Side-chain choices for a minibinder against intracellular septation protein A

The binder covers a surface of intracellular septation protein A where the exposed edge of a β-strand runs beside a helix. The strand offers backbone hydrogen bonds, hydrophobic side chains lie between it and the helix, and acidic and polar residues line the margins.

Target sequence: MSTNMVVYINDSRRIEFDRGSSLPGQVRHRLEALDLELARGVELPQGRIDTPTTEQKAHFAIEQLLNQLTREAGDSAVASLWCAYVATRLPALAAIRVAETAEGFEVDLQFD

Starting binder sequence: SDEEKDHLSTAIIRMMFELIEIVRRNPGDRRVVERAIRRLYELKRIVEERLVGFLEARIDVSYSGGLASVSLGVKRRRPKRRRR

The predicted pose of the binder on its target:
């Protein structure tokens, strides 16, 4: 899988992850540590999942990414880490499109 | 309720993630692909029956050289929550 994953906010390209590039060792270690932390359980809207699957961990990661991208006090380094996690665990995911609305956000996930 | 719809949407999205990966990993296995695609359309039907205006799913299936490819778009409404 060599396709980039792109995150858009209101049609503006915000983050791009290059799946074709090798991850720096520090990033790889941080992703491994994150995966171990999530393996202890994740909190999703339907409740806590004590033994999450890869897809459940990725879903949680998408929520964390969106929280960083839609908050005033969001941290771009934290968002980039979650983006790398999502892109490496969901290889079919091509784009995340976020559009702000009056009541909240619309989130469109495109898998190719 | 909105809370119940959010819970159902989360579960459906997760199942769709799993099914897309099954097709991606087994694109030439006719039986596996057909079963996964059937399940995807079953989930899309639930979305259309119970989650109109809350969740939308777009499914495109193509075949090339005996290999299946599925494109999936999932759009959901995410309300703003006041949480600090």
């Amino acid at each position: 899988m060599s396709t980039n994953m792109v995150v858009y906010i209101n049609d503006s390209r915000r983050i791009e992850f290059d799946r074709g590039s090798s991850l720096p060792g520090q990033v790889r270690h941080r992703l491994e540590a994150l995966d171990l932390e999530l393996a202890r359980g994740v909190e999703l809207p339907q409740g806590r999942i004590d033994t999450p699957t890869t897809e459940q961990k990725a879903h949680f990661a998408i929520e964390q990414l969106l929280n960083q991208l839609t908050r005033e006090a969001g941290d771009s380094a934290v968002a980039s880490l979650w983006c790398a996690y999502v892109a490496t665990r969901l290889p079919a995911l091509a784009a995340i499109r976020v559009a702000e609305t009056a009541e909240g956000f619309e989130v469109d996930l495109q898998f190719d | 309720s909105d809370e119940e719809k959010d819970h159902l949407s989360t579960a459906i999205i997760r199942m769709m993630f799993e099914l897309i990966e099954i097709v991606r990993r087994n694109p030439g296995d006719r039986r596996v692909v057909e079963r996964a695609i059937r399940r995807l359309y079953e989930l899309k039907r639930i979305v259309e029956e119970r989650l109109v205006g809350f969740l939308e799913a777009r499914i495109d299936v193509s075949y090339s050289g005996g290999l299946a490819s599925v494109s999936l778009g999932v759009k959901r409404r995410r309300p703003k929550r006041r949480r600090r």

All structures and binding outcomes described here come from computational prediction, and none has been measured.

The binder has 84 residues. Its second strand pairs with the target strand from F105 to F111, while its first helix lies across target Q46, E55, H59 and F111. Mutations always refer to the binder, and each variant is built on the best design so far and compared with it.

Q: What does R58K/L72Y/K80Q do to the starting design?

A: Predicted affinity is far lower. In the starting binder, R58 forms a salt bridge with target D108, L72 rests against target F111, and K80 pairs with target E100. The variant has no reliable modelled pose, so the loss cannot be traced to any one site.

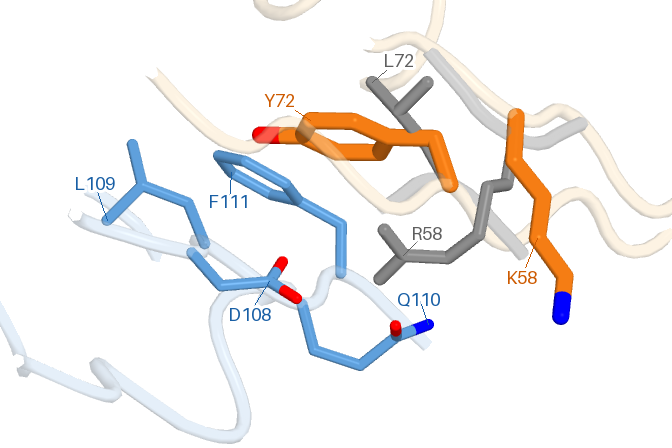
L72Y and R58K are laid onto the earlier pose near target D108, Q110 and F111, with old side chains gray, new ones orange and target residues blue. In every panel, a dashed line is a polar contact in that particular model; the text follows the consensus of the predictions, so the two can differ.

Q: How does D6L/G73Q/K80Y fare?

A: It is strongly disfavored by the calculation. Binder D6, in the first helix, and G73, in the second strand, only graze the target, whereas loop residue K80 makes a salt bridge that tyrosine cannot. That loss may contribute, but no dependable complex emerges to show it.

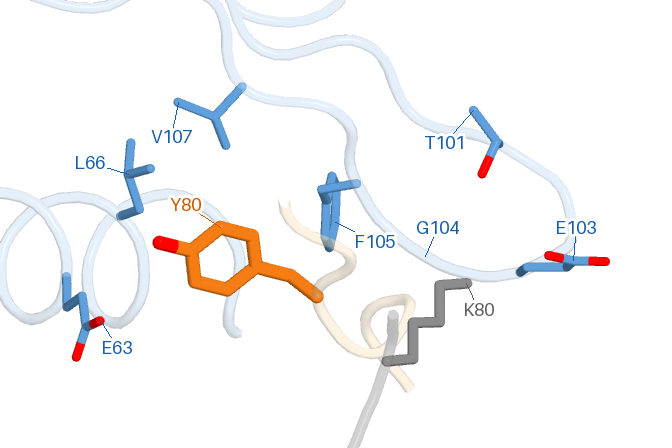
K80Y is shown with target E63, L66, E103 and F105.

Q: What follows from E18Q/R77D/R81V?

A: The set is computed to be highly unfavorable, and the binder's placement becomes uncertain. E18Q removes a negative charge near target E55, while R77D introduces one near target E106. Binder R77 and R81 had little contact to lose, so the old contacts do not explain the size of the drop.

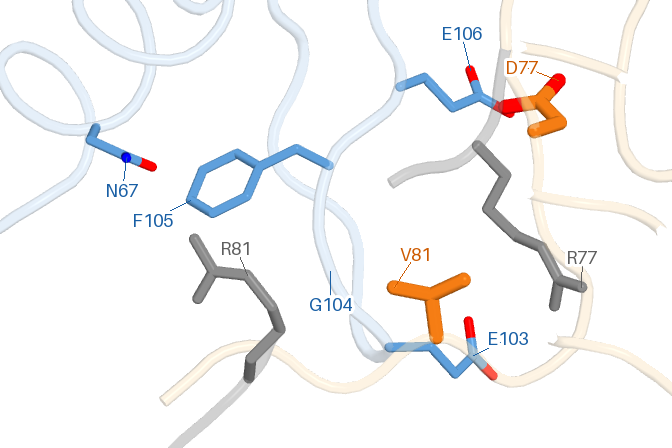
R81V and R77D are overlaid on the earlier pose beside target N67, F105 and E106.

Q: And E18N/R81Y?

A: Predicted affinity is lower. The shorter N18 avoids the like-charge pairing with target E55 but gives up most of its contact there, and Y81 finds no steady partner. Binder I13 also leaves target H59. Lost packing may outweigh any relief from repulsion.

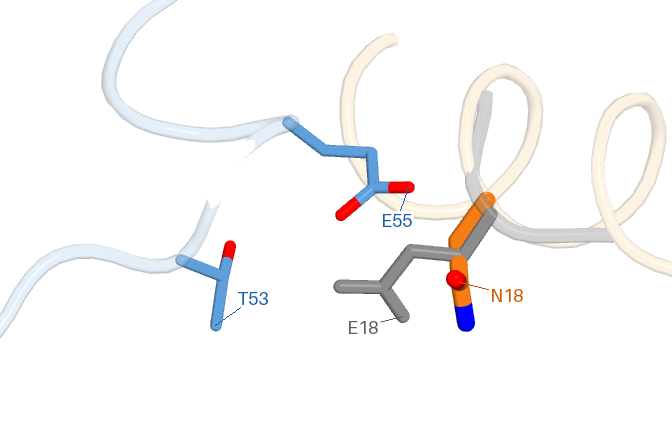
E18N is shown near target T53 and E55.

Q: What happens with S71P/L72A/K80E?

A: The calculation strongly disfavors it and gives no trustworthy pose. Proline cannot supply the hydrogen bonds from binder S71 to target Q110 and D112, alanine offers target F111 less surface, and glutamate would face the like charge of target E100. Any of these could be responsible.

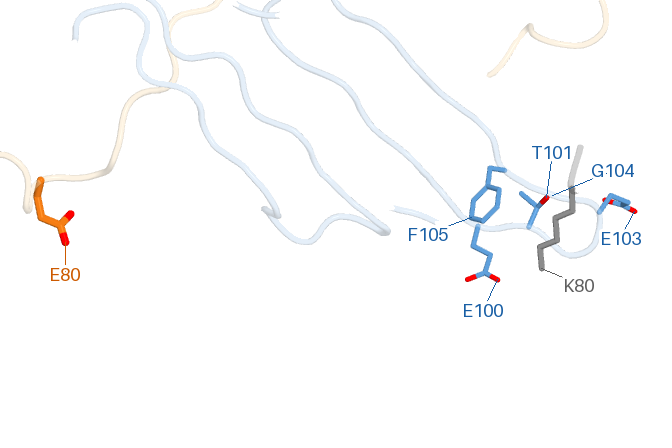
K80E is placed on the earlier pose beside target E100, E103 and F105.

Q: What is the effect of R78Q alone?

A: Predicted affinity is about the same. This strand position keeps its backbone hydrogen bond to target F105 and its packing with V107, but loses the salt bridge to target E63 and the hydrogen bond to N67. Those polar links appear dispensable, although shifts elsewhere may compensate. R78 stays.

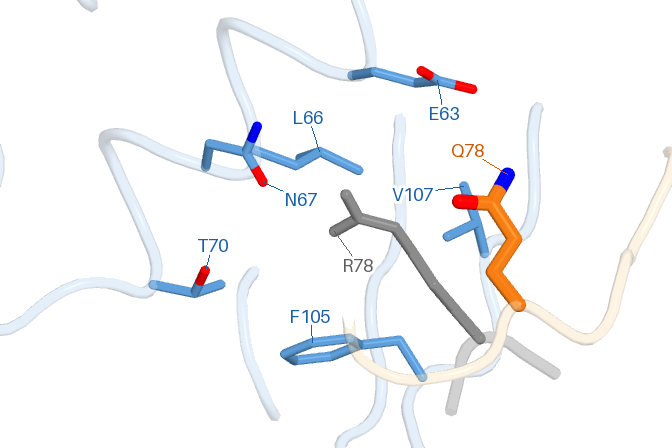
R78Q is shown among target E63, N67, F105 and V107.

Q: How does H7L/K80S compare?

A: Predicted affinity is much lower. L7 touches target Q46 as histidine did, but S80 loses the salt bridge to target E100, the backbone bond to E103 and the packing with F105. Binder R78 also lets go of target L66 and N67. The contacts point toward K80S, though it is not tested alone.

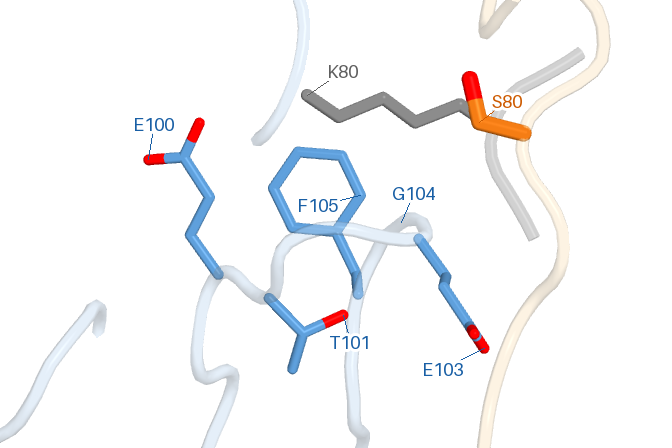
K80S is shown beside target E100, E103, G104 and F105.

Q: What does F17K do?

A: It is computed to be very unfavorable, leaving no reliable pose. From the first helix, F17 reaches a largely hydrophobic patch that includes target I62, L90, L109 and F111. Placing a charge there probably carries a heavy cost in lost hydration.

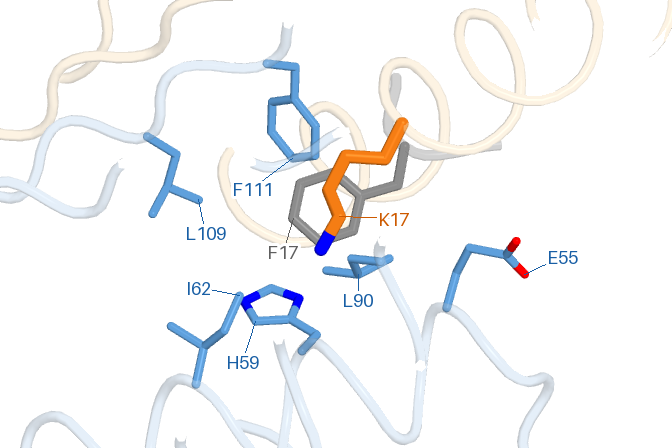
F17K is laid onto the earlier pose among target I62, L90, L109 and F111.

Q: What about F17Q/L72F?

A: Predicted affinity is far higher, and this becomes the best design so far. Of the target residues that F17 touched, Q17 keeps only F111. F72 preserves the strand's backbone bonds and lies against target F111, which binder I13 now also reaches, while binder I20 gains target D112. The interface seems to regroup around an aromatic pair, but neither mutation can take the credit alone.

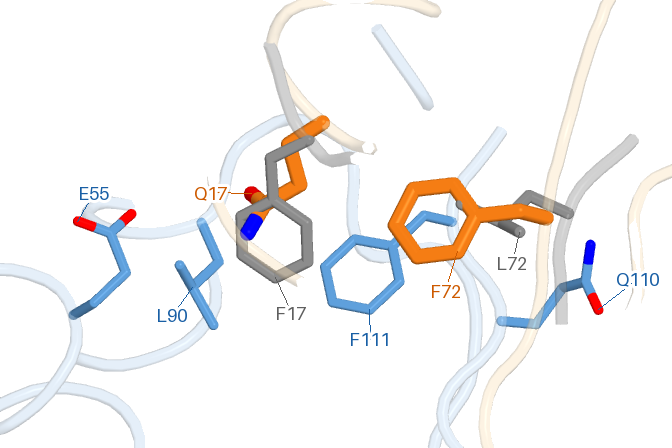
F17Q and L72F are shown near target E55, L90 and F111, with the old binder laid onto the new pose.

Q: On this new background, how does R24P/S71N/R78K fare?

A: It is heavily disfavored by the calculation, with no convincing complex. Beforehand, binder R24 touches target M1, S71 bonds to target Q110, and R78 pairs with target E63. Proline may disrupt the first helix, although the other mutations could also matter.

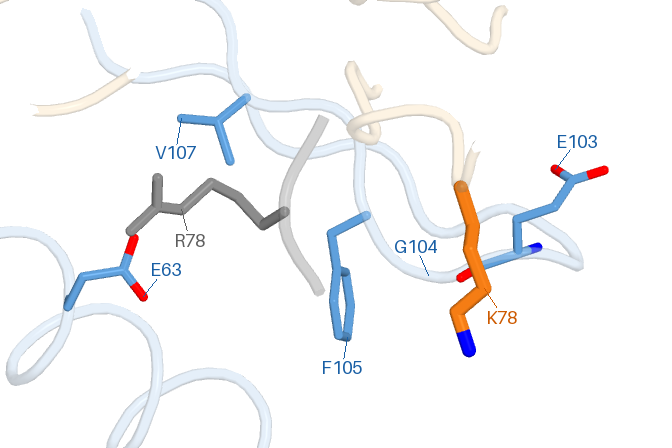
R78K is overlaid on the earlier pose near target E63, F105 and V107.

Q: What comes of F72I/R76Y?

A: Predicted affinity is much lower. Both strand positions keep their backbone bonds, and Y76 adds packing with target V107 and L109. However, I72 no longer rests against target F111, and binder V74 loses its packing with target L109. The new contacts apparently cannot replace the old.

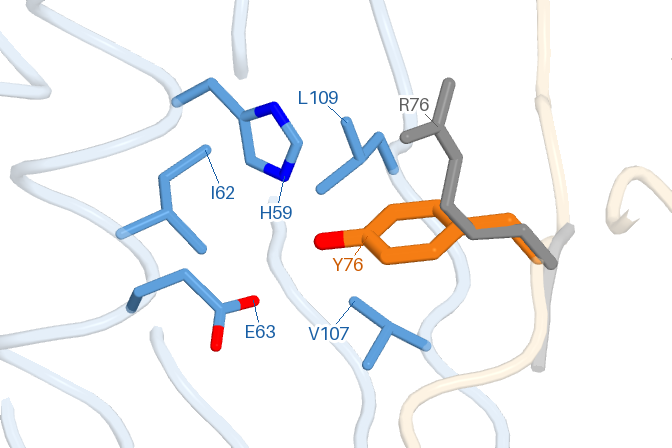
R76Y is shown with target H59, I62, V107 and L109.

Q: Does Q17M change anything?

A: Predicted affinity is essentially unchanged, and Q17 is retained. Methionine keeps the contact with target F111 and adds E55 and L90. With F72 present, position 17 seems to accept either of these flexible, uncharged side chains.

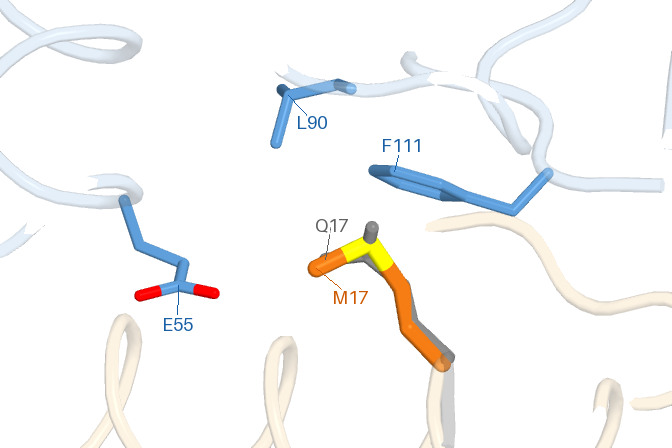
Q17M is shown beside target E55, L90 and F111.

Q: What about Q17M/V74L?

A: This pair is computed to be unfavorable. M17 touches target L90, A92 and F111, while L74 keeps its backbone bond to target L109 but loses the packing. Since Q17M alone is neutral, V74L is the likely cause. Compact, β-branched valine may suit this strand position better.

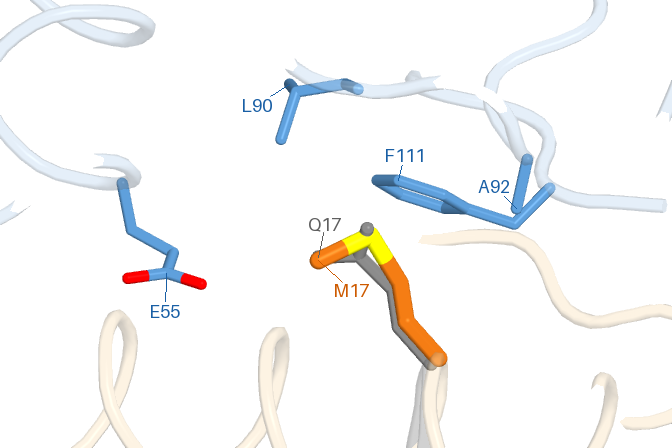
Q17M is shown with target E55, L90, A92 and F111.

Q: How does D6A/F72Y turn out?

A: The calculation strongly disfavors it. A6 gains contact with target Q46, and Y72 keeps the contacts of phenylalanine, but binder I20 comes away from target F111 and D112. The added hydroxyl may disturb this cluster, though its effect is not separated from that of D6A.

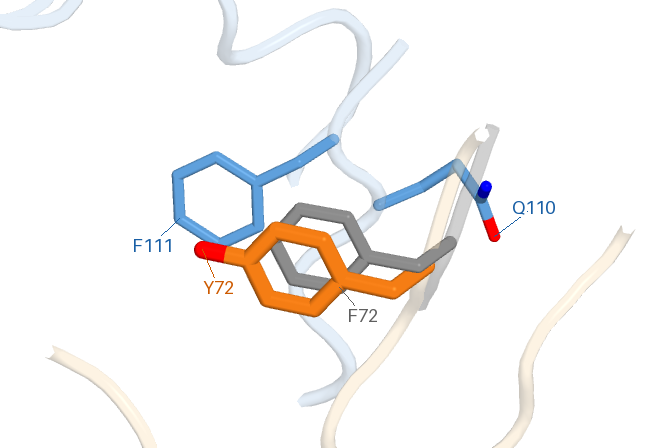
F72Y is shown next to target Q110 and F111.

Q: What is the result of S71N/V74Y?

A: Predicted affinity is far lower. N71 loses the hydrogen bond to target Q110. Y74 now reaches target F111 as well as L109, while binder I13, Q17 and I20 all lose touch with that phenylalanine. The bulky ring plausibly crowds out the helix.

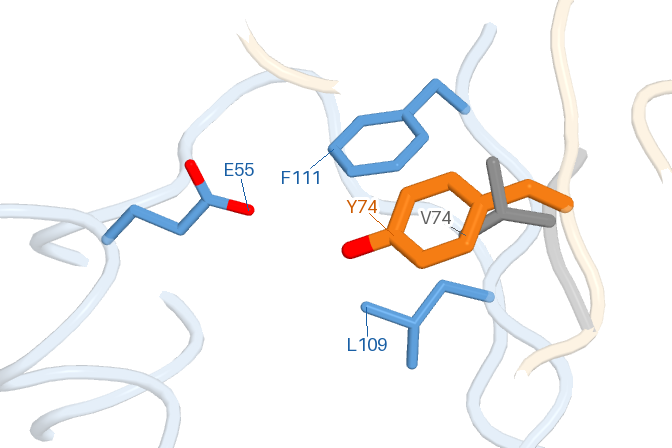
V74Y is shown near target E55, L109 and F111.

Q: What does G73T do?

A: It is computed to be unfavorable. Glycine hardly meets the target, whereas threonine lies against target D108 and Q110. Binder R58 loses its salt bridge and hydrogen bond to those same residues, and binder S71 loses its bond to target Q110. Glycine probably leaves room for its neighbors to reach their partners.

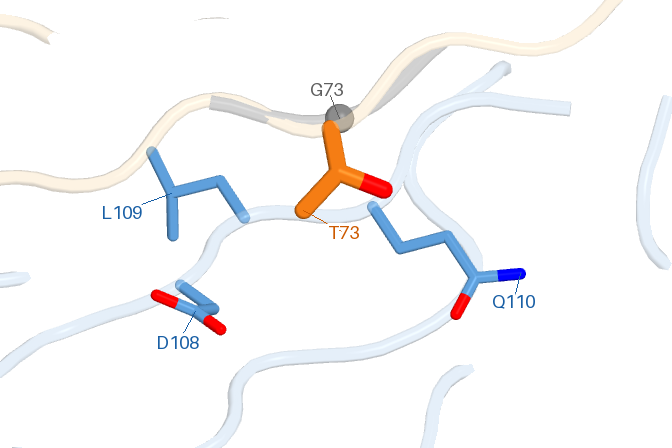
G73T is shown beside target D108, L109 and Q110.

Q: How does R78M fare?

A: It is favored by the calculation and is carried forward. Methionine gives up the salt bridge to target E63, keeps the backbone bond to F105 and adds packing with target H59 and I62. Nearby, binder P79 meets target P45, and binder R81 meets target N67. As glutamine was neutral on the earlier background, the gain probably reflects hydrophobic packing more than removal of charge.

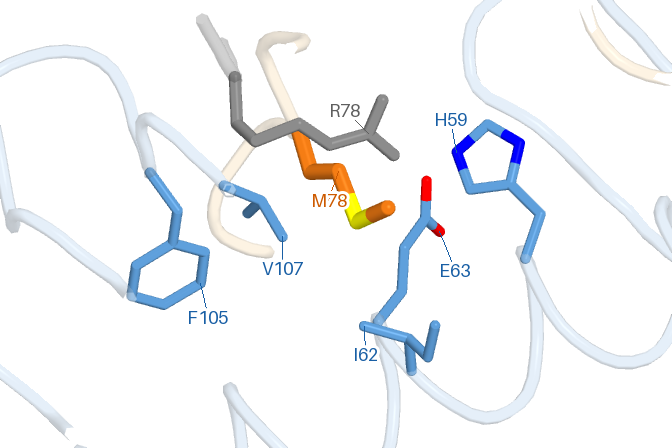
R78M is shown among target H59, I62, E63 and V107.

Q: What happens with D2T/D6V/S71K?

A: The calculation finds little difference, and the variant is set aside. T2 and V6 rest against target Q46, but the hydrogen bonds from binder positions 6 and 71 to target Q46 and Q110 disappear. The first helix gains contacts while binder M78 loses target H59, I62 and V107, so gains and losses may cancel.

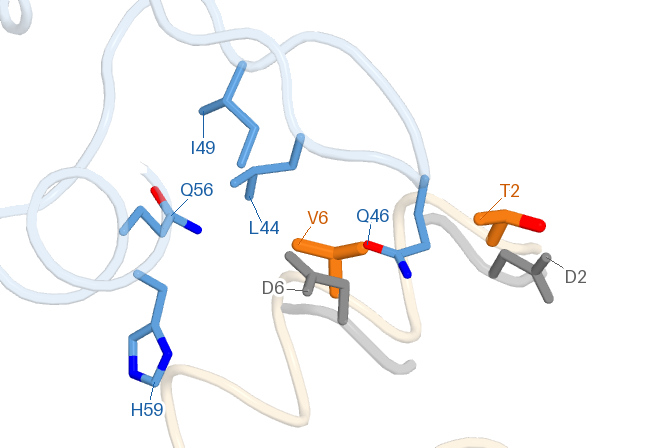
D6V and D2T are shown near target L44, Q46 and I49.

Q: What is the effect of D6L/R76M/R81H?

A: Predicted affinity is higher, and all three mutations are kept. L6 trades a hydrogen bond to target Q46 for added packing with L44. M76 retains its backbone bond to target V107 and reaches L109. H81 holds on to target N67 and adds a hydrogen bond to E63. Binder H7 and T10 also gain contacts with target I49 and Q56, respectively. Each mutation could help, but their shares are unknown.

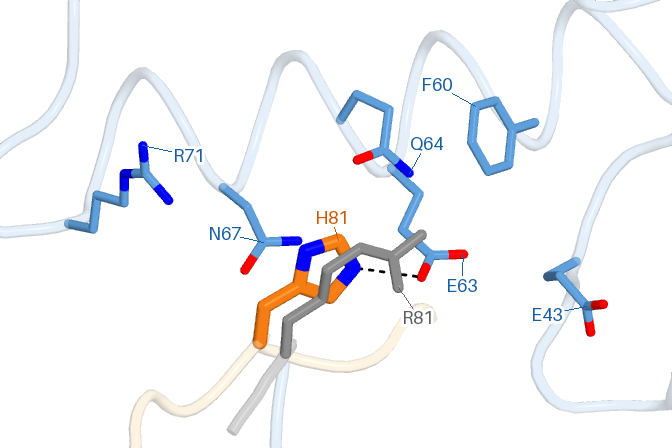
R81H is shown with target E63, Q64, N67 and R71.

The best design overall carries D6L/F17Q/L72F/R76M/R78M/R81H. Its predicted affinity is far higher than that of the start, and its interface is modelled with confidence.

Final binder sequence: SDEEKLHLSTAIIRMMQELIEIVRRNPGDRRVVERAIRRLYELKRIVEERLVGFLEARIDVSYSGGLASVSFGVKMRMPKHRRR

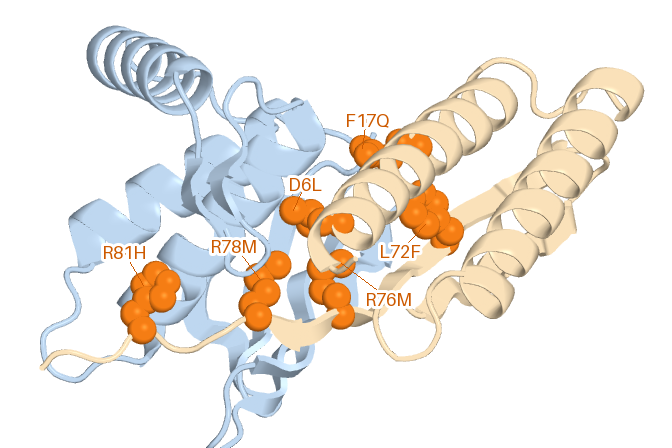
The final complex has the target in pale blue and the binder in pale orange, with side chains that differ from the start as orange spheres.

The predictions favor a binder strand that pairs with target F111, L109, V107 and F105 through positions 72, 74, 76 and 78, each with a hydrophobic side chain of fitting shape. The best combination has phenylalanine at 72, valine at 74 and methionine at 76 and 78. From the binder's helix, I13, I20 and glutamine or methionine at 17 gather around target F111, and L6 reaches target L44.

At the margins, the favored designs keep polar partners: binder R58 for target D108, S71 for target Q110 and K80 for target E100, with glycine at 73 leaving room. The calculation disfavors lysine at 17, threonine at 73 and, by inference, leucine at 74. Variants that replace K80, put isoleucine or tyrosine at 72, put tyrosine at 74, or introduce proline into the helix or strand also have much lower predicted affinity, although those mutations appear only alongside others.